# Reshaping a minibinder against a Deinococcus receiver domain

The target is a receiver (REC) domain from Deinococcus.

Target sequence: MLPPPPTLSGTARRPLQVLLIDDNLADLLLAREAFAALGEQVGLTSYRSGGAALQALGQANAALPDVVLLDVNMPGLNGFEVLSTLKSDARLRPIPVVMLTTSGSREDVREAYARRANAYLLKSGDFGEFCADIRGFVQFWAGSELPH

Starting minibinder, 64 residues: MKKYVKKVVIENDTITLTLRDEKGEEFVYRETLRRAIANLGMLDLEQESIEKILDAYFDYKESQ

In silico complex, binder last:
Amino acid sequence: MLPPPPTLSGTARRPLQVLLIDDNLADLLLAREAFAALGEQVGLTSYRSGGAALQALGQANAALPDVVLLDVNMPGLNGFEVLSTLKSDARLRPIPVVMLTTSGSREDVREAYARRANAYLLKSGDFGEFCADIRGFVQFWAGSELPH
Amino acid sequence: MKKYVKKVVIENDTITLTLRDEKGEEFVYRETLRRAIANLGMLDLEQESIEKILDAYFDYKESQ
Repeated sequence: MLPPPPTLSGTARRPLQVLLIDDNLADLLLAREAFAALGEQVGLTSYRSGGAALQALGQANAALPDVVLLDVNMPGLNGFEVLSTLKSDARLRPIPVVMLTTSGSREDVREAYARRANAYLLKSGDFGEFCADIRGFVQFWAGSELPH
Repeated sequence: MKKYVKKVVIENDTITLTLRDEKGEEFVYRETLRRAIANLGMLDLEQESIEKILDAYFDYKESQ
């Protein structure tokens, strides 16, 4: 059994705040559709570039996400560079980062975990599979911890 | 406190890890292979242990 996911504190649960960083418009739109199907249990903020996302997170009063969903293959500042930046900043490092990858290649999986990614999701070319993966992602990260 | 892997067993797309923390306490972790590898960073493992698990995983995948 995997260790339990981070728990959102409090007597009333607020929506899980997900930050999605993916330059591919089609994938971003599909993700928005998949997250929308989950209703008020999740809030989604998205950026099409690593630079824009990092700039937003760098603001002193930035509302920090509960989890970052980060695409590996982006032009300019690629996903591994964004991952390293997030994990090198003391304020941002506690935020779990889940990498989006098109393949489970040896190089990509090793690189992700060498740079302290928490998990990864395979990007599915099939919309139904992608929606199921997003549902599982939200269930894992928003899921309740057992009392003990 | 980081854990390190003592033993990795992969059979029938299931992985079993024997882990030990810095205090010497042992833990047995068992999960489907796909789920374990996809969430490996959640196990609070020493980097060398991650590499050993990934070596076993990719060797297993190549044998399939």

The target's site includes a helical face bearing Arg106, Val109, Arg110 and Tyr113, a loop and strand running through Asn118 to Tyr120, and the aromatic pair Phe140 and Trp141. The binder meets it with a loop and a helix.

All structures here are computed, and every verdict on binding is a prediction drawn from a modelled interface, not a measurement. Each step alters the baseline, the best binder so far.

## Tyrosine 29 to phenylalanine, alanine 38 to isoleucine, leucine 40 to valine

Would you expect these substitutions to loosen the binder's hold?

Result: Yes, the predicted hold loosens greatly. Strand position 29 stays out of contact, but loop residue 38 loses its packing and backbone hydrogen bond with target Tyr120. A backbone bond to target Asn118 shifts from binder Met42 to Val40. Two side chains branching near the backbone may distort the loop.

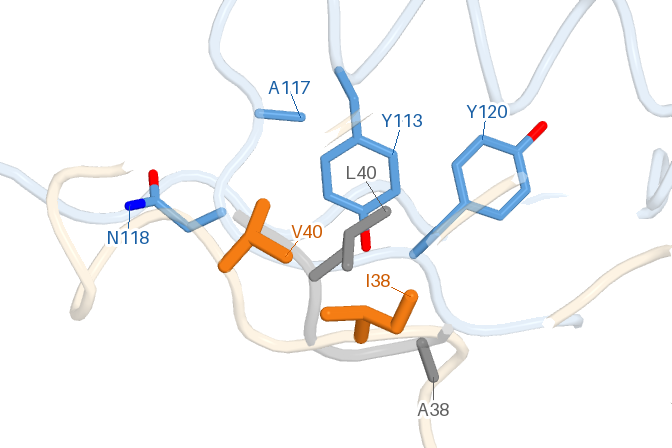
Alanine 38 to isoleucine and leucine 40 to valine, with old side chains gray, new ones orange, and target residues, including Tyr113 and Tyr120, blue. Only one of the repeated predictions is pictured each time, with dashes for its possible hydrogen bonds; only those that persist from model to model count as bonds in the text.

## Glycine 41 to threonine, methionine 42 to tyrosine, leucine 43 to tryptophan

Is it true that this variant binds more poorly than the baseline?

Result: Yes, predicted binding is far poorer. Binder Gly41 and Met42 normally bond to the backbone of target Asn118, and the variant cannot be placed reliably. Three larger neighbours may crowd this loop.

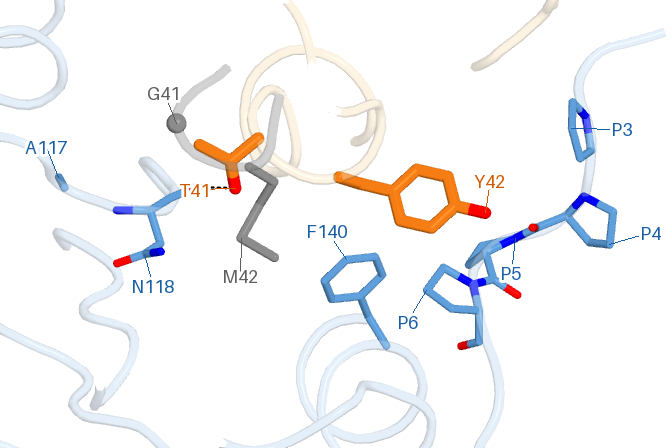
Methionine 42 to tyrosine and glycine 41 to threonine near target Asn118 and Phe140.

## Arginine 30 to tyrosine, methionine 42 to leucine, aspartate 55 to serine

How would you describe the impact on binding?

Result: Strongly negative, the model predicts. Binder Leu42 keeps methionine's contacts, and strand position 30 remains unengaged. On the helix, neutral Ser55 gives up a salt bridge to target Arg110, a plausible cause that is not tested alone.

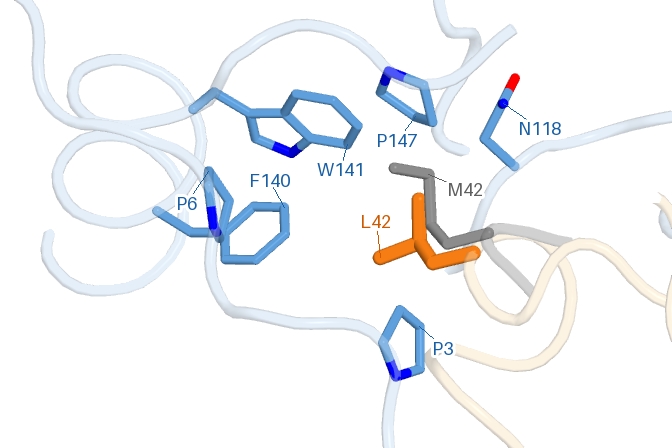
Methionine 42 to leucine beside target Asn118, Phe140 and Trp141.

## Arginine 35 to tyrosine, methionine 42 to serine, glutamate 51 to aspartate

Do these substitutions impair binding?

Result: No, predicted binding improves, and all three enter the baseline. In the loop, previously unengaged position 35 now rests against target Leu2. Ser42 trades packing against target Asn118, Phe140 and Trp141 for a second hydrogen bond to the Asn118 backbone, which may favor a small hydroxyl partner. These gains apparently outweigh the salt bridge to target Arg110 lost by the shorter helix residue Asp51.

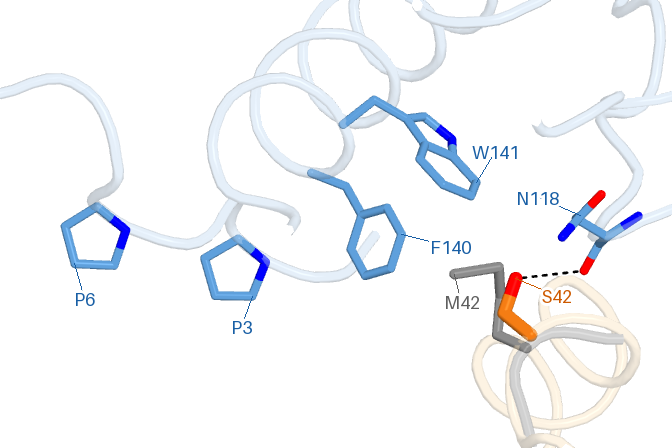
Methionine 42 to serine beside target Asn118, Phe140 and Trp141.

## Threonine 32 to proline, leucine 40 to valine

Would you expect this pair to loosen the binder's hold?

Result: Yes, the modelled hold loosens sharply. Loop residue 40 still lies against target Tyr113 but loses its backbone hydrogen bond to it. Position 32 has no lasting target contact either way, though proline could disrupt its strand.

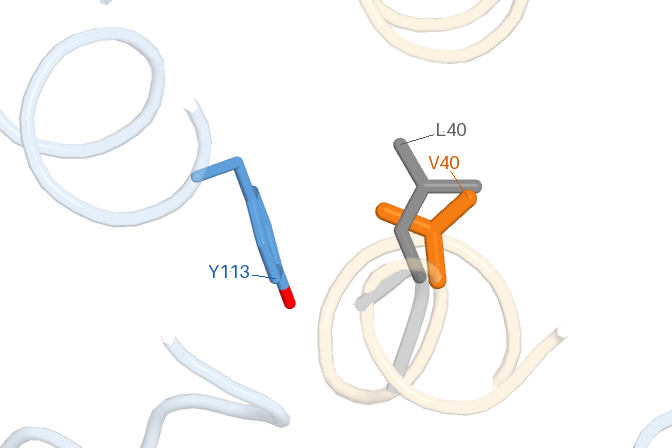
Leucine 40 to valine beside target Tyr113.

## Serine 42 to leucine, leucine 54 to aspartate

A colleague thinks this variant binds more poorly than the baseline. Do you agree?

Result: The prediction agrees, by a wide margin, and yields no dependable arrangement. Leu42 lacks the hydroxyl that bonds to target Asn118. Asp54 puts a charge where the helix nestles against target Val109 and Arg110, and burying it is probably costly.

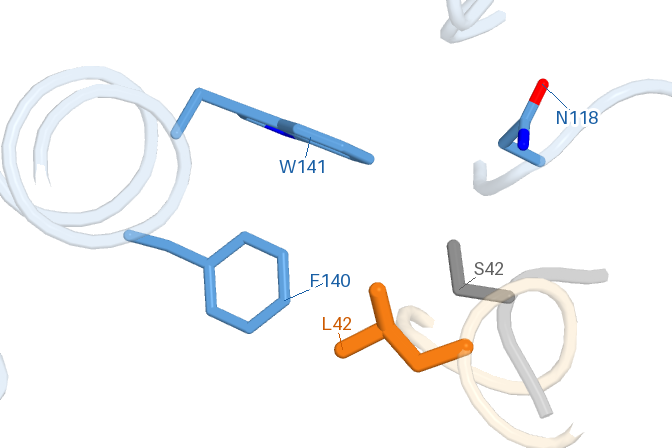
Serine 42 to leucine, overlaid on the earlier design's pose, near target Asn118, Phe140 and Trp141.

## Tyrosine 35 to glycine, leucine 40 to phenylalanine, glycine 41 to serine

What impact would these loop substitutions have on binding?

Result: A heavily negative one is predicted, and the binder's placement becomes uncertain. The original residues meet target Leu2, Tyr113 and Asn118, respectively. Glycine removes the ring at 35, while extra bulk at 40 and 41 may misalign the backbone bonds.

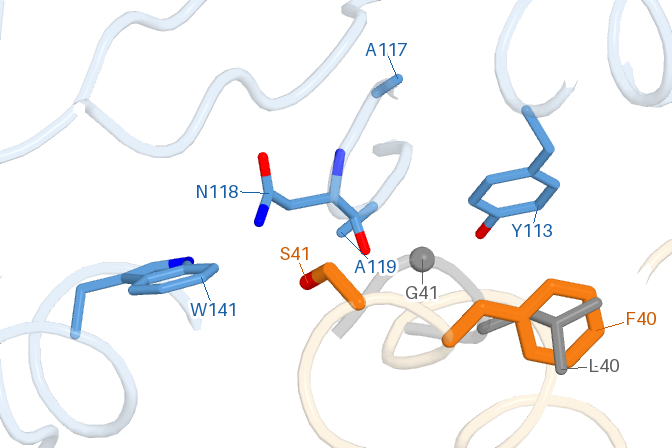
Glycine 41 to serine and leucine 40 to phenylalanine, overlaid on the earlier design's pose, near target Tyr113 and Asn118.

## Isoleucine 50 to glutamine, aspartate 51 to glycine

Does this pair impair binding?

Result: Yes, predicted binding is impaired. Polar Gln50 only grazes target Tyr113, where isoleucine packs, and Gly51, still marginal to target Arg110, may destabilize the helix. Binder Leu54 also leaves target Val109. New contacts from binder Asn39 to target Leu2 and binder Gln47 to the target's Tyr113 backbone do not compensate.

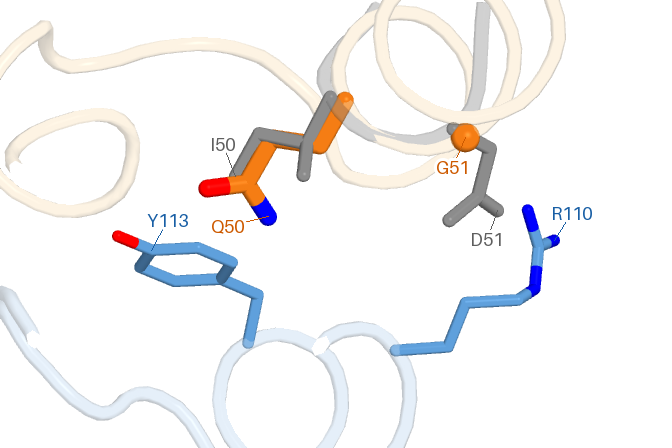
Isoleucine 50 to glutamine and aspartate 51 to glycine beside target Arg110 and Tyr113.

## Alanine 38 to leucine, asparagine 39 to leucine, isoleucine 50 to valine

How would you characterize the binding outcome?

Result: Severely impaired binding is predicted, without a trustworthy structure to explain it. In the baseline loop, Ala38 bonds to target Tyr113 and Tyr120, while Asn39 only brushes the surface. Two leucines might displace that loop, and the smaller Val50 might cover Tyr113 less well from the helix.

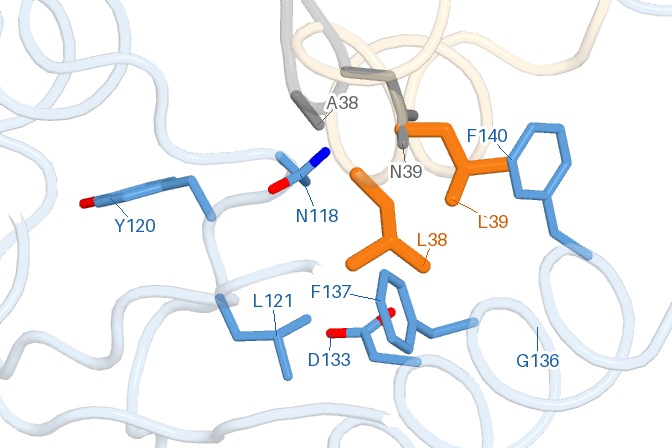
Alanine 38 to leucine and asparagine 39 to leucine near target Asn118, Tyr120 and Phe140.

## Alanine 38 to aspartate, leucine 40 to phenylalanine, phenylalanine 58 to histidine

Would you expect these substitutions to loosen the hold?

Result: Yes, the predicted hold is much looser, with no settled binding position. Charge and bulk in the loop may disturb its fit around target Tyr113 and Tyr120. On the helix, histidine offers less nonpolar surface where Phe58 covers target Ser105, Arg106 and Val109.

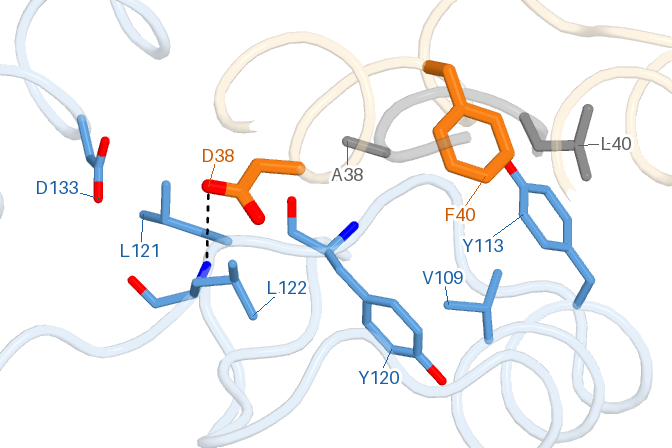
Alanine 38 to aspartate and leucine 40 to phenylalanine near target Tyr113 and Tyr120.

## Tyrosine 35 to phenylalanine, isoleucine 50 to alanine, leucine 54 to phenylalanine

In your opinion, does this variant bind more poorly than the baseline?

Result: Yes, far more poorly in the model, which cannot position it securely. Ala50 removes most of a side chain that meets target Tyr113, and Phe54 may be too bulky against target Val109 and Arg110. The effect of losing the hydroxyl at loop position 35 is unclear.

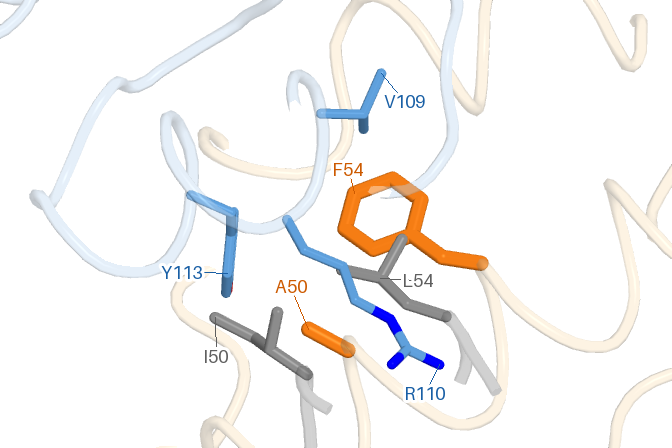
Leucine 54 to phenylalanine and isoleucine 50 to alanine beside target Val109, Arg110 and Tyr113.

## Tyrosine 35 to arginine, asparagine 39 to isoleucine, glutamine 47 to methionine

How would you describe their impact on binding?

Result: Very negative, according to the prediction. Loop position 35 loses its packing against target Leu2. Yet two marginal positions engage, with Ile39 meeting target Phe140 and helix residue Met47 meeting target Tyr113 and Ala114. Binder Asp55 and Asp59 also gain salt bridges to target Arg106. The contacts do not explain this decline.

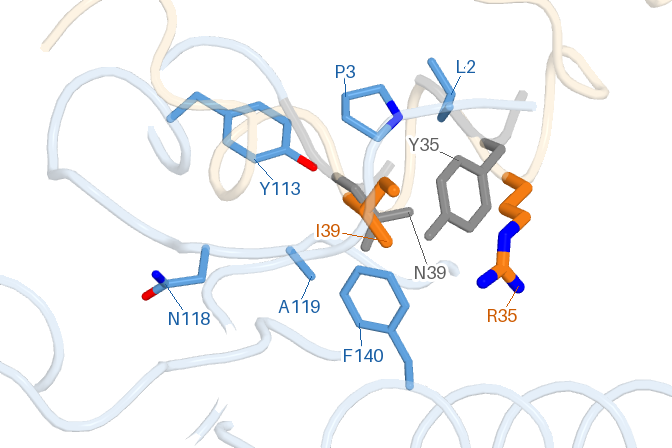
Asparagine 39 to isoleucine and tyrosine 35 to arginine near target Leu2 and Phe140.

## Arginine 34 to histidine, aspartate 51 to asparagine, tyrosine 57 to arginine

Do these substitutions impair binding?

Result: Yes, computed binding weakens. Loop position 34 begins to brush target Leu122. On the helix, Asn51 settles closer against target Arg110, position 57 loses its faint touch on target Tyr120, and Asp55 and Asp59 pair with target Arg106. These contacts offer no clear cause.

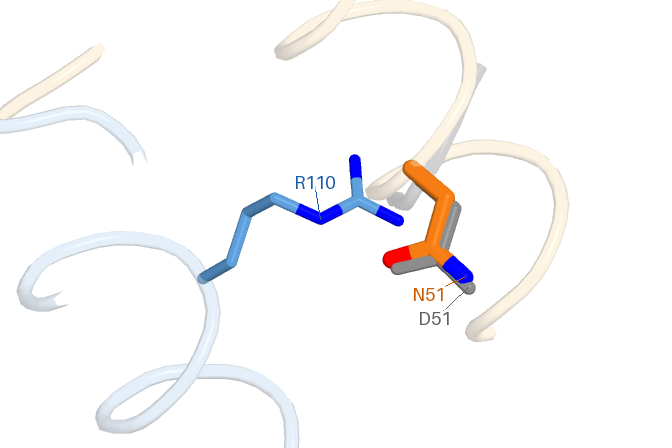
Aspartate 51 to asparagine beside target Arg110.

## Tyrosine 35 to lysine, asparagine 39 to threonine, phenylalanine 58 to arginine

How would you characterize this variant's binding?

Result: Greatly impaired in the prediction, with no reliable docking. Arg58 replaces a well-packed helix ring with positive charge near target Arg106, possibly causing repulsion. The loop substitutions, which include removing the ring against target Leu2, may contribute.

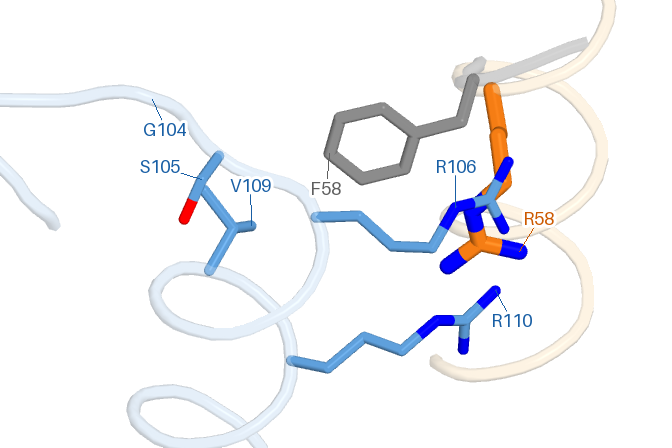
Phenylalanine 58 to arginine, overlaid on the earlier design's pose, near target Ser105, Arg106 and Val109.

## Isoleucine 37 to valine, leucine 40 to tyrosine

Would you expect this pair to loosen the hold?

Result: Yes, the computed hold loosens drastically, leaving the geometry in doubt. Both original loop residues bond through their backbones to target Tyr113. Valine may reduce packing against target Tyr120, while tyrosine may not fit leucine's place beside Tyr113.

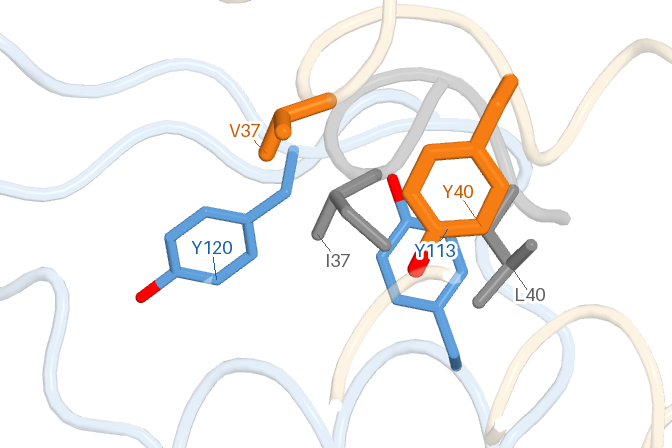
Isoleucine 37 to valine and leucine 40 to tyrosine beside target Tyr113 and Tyr120.

## Asparagine 39 to tyrosine, leucine 54 to isoleucine

A colleague thinks this variant binds more poorly than the baseline. Is that so?

Result: No, it is predicted to bind more strongly and becomes the baseline. Where asparagine only skims the surface, loop residue Tyr39 lies against target Ala119 and Phe140, a nonpolar patch that plausibly suits a ring. Helix residue Ile54 keeps leucine's contacts. Binder Tyr35 gains a hydrogen bond to target Asp133, while binder Ile37 and Asp51 close against target Val109 and Arg110, respectively. Neither substitution can take sole credit.

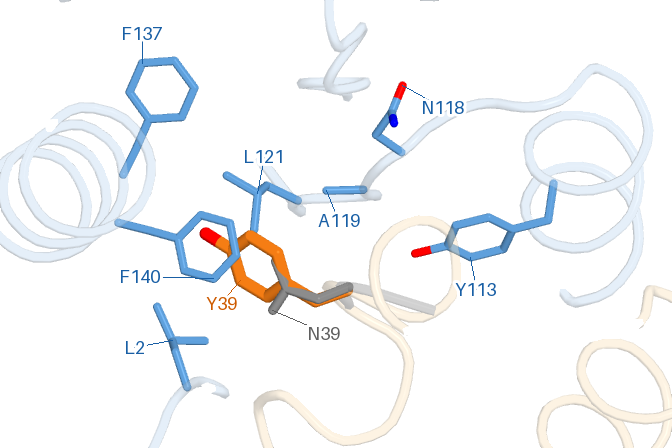
Asparagine 39 to tyrosine near target Ala119, Phe137 and Phe140.

## Glutamate 31 to aspartate, alanine 38 to glutamine, aspartate 51 to glutamate

What impact would you expect on binding?

Result: A negligible one is predicted, so the baseline stays. Loop residue Gln38 keeps the backbone bonds and adds packing against target Tyr120, while helix residue Glu51 loses the packing and salt bridge with target Arg110. Strand residue Asp31 grazes target Leu2, which also gains binder Tyr29, Tyr35 and Leu43 as partners. Binder Tyr35 and Ile37 release target Asp133 and Val109, so gains and losses may cancel.

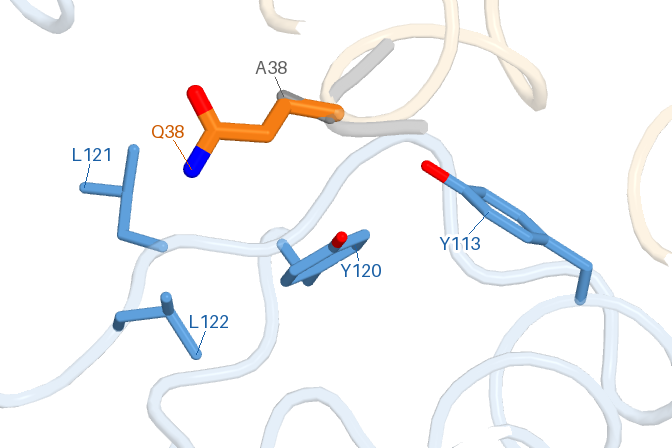
Alanine 38 to glutamine beside target Tyr113 and Tyr120.

## Serine 42 to methionine, aspartate 51 to glutamate

Does this pair impair binding?

Result: Yes, predicted binding is impaired. Binder Met42 regains packing against target Asn118, Phe140 and Trp141 but lacks serine's extra hydrogen bond. Binder Tyr35 swaps target Asp133 for Leu2, Ile37 leaves target Val109, and Ile54 reaches target Tyr113. Since Glu51 keeps its contacts with target Arg110, the loop substitution seems the likelier cause, though it is not isolated.

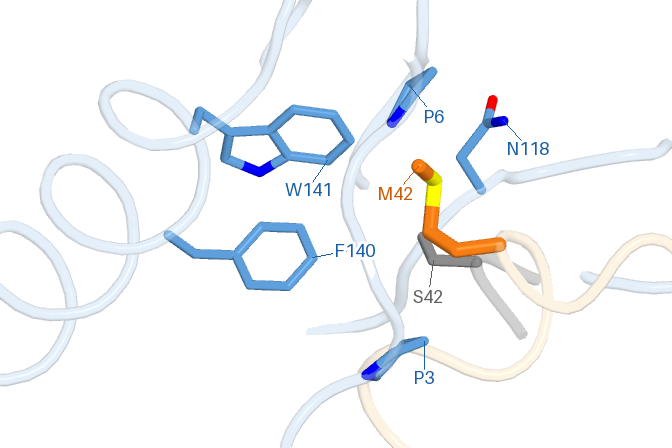
Serine 42 to methionine beside target Asn118, Phe140 and Trp141.

## What this target wants from a binder

The best design carries Tyr35, Tyr39, Ser42, Asp51 and Ile54. Its interface is confidently modelled, and its predicted binding is far better than the starting design's.

Final sequence: MKKYVKKVVIENDTITLTLRDEKGEEFVYRETLRYAIAYLGSLDLEQESIDKIIDAYFDYKESQ

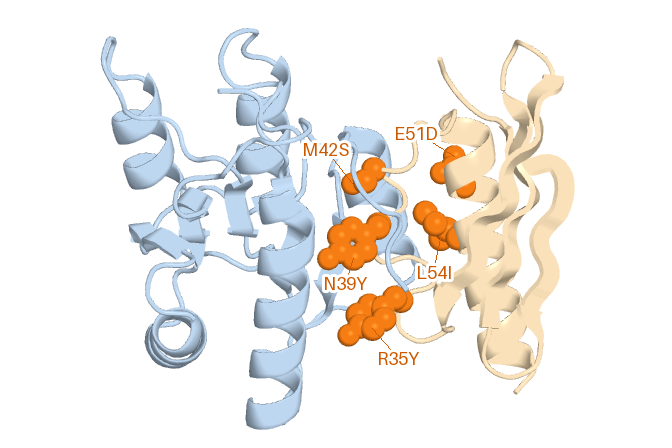
The final complex, with the target pale blue, the binder pale orange and side chains that differ from the start as orange spheres.

The predictions favor a binder loop whose backbone, across positions 37 to 42, hydrogen-bonds to target Tyr113, Asn118 and Tyr120. They prefer aliphatic Ile37 and Leu40, an aromatic ring at 39, glycine at 41 and a small hydroxyl at 42, with alanine or glutamine accepted at 38. Nearby, binder Arg34 and Tyr35 give target Asp133 a salt bridge and a hydrogen bond.

On the binder helix, they favor nonpolar Ile50 against target Tyr113, and Ile54 and Phe58 around target Val109. Acidic side chains at 51, 55, 59 and 62 complement target Arg106 and Arg110.

Because substitutions come in groups, individual warnings remain inferences. Still, the predictions discourage replacing binder Leu40 or Gly41, enlarging Ser42, shrinking Ile50, removing the charge at 55, or putting polar groups at 50, 54 or 58.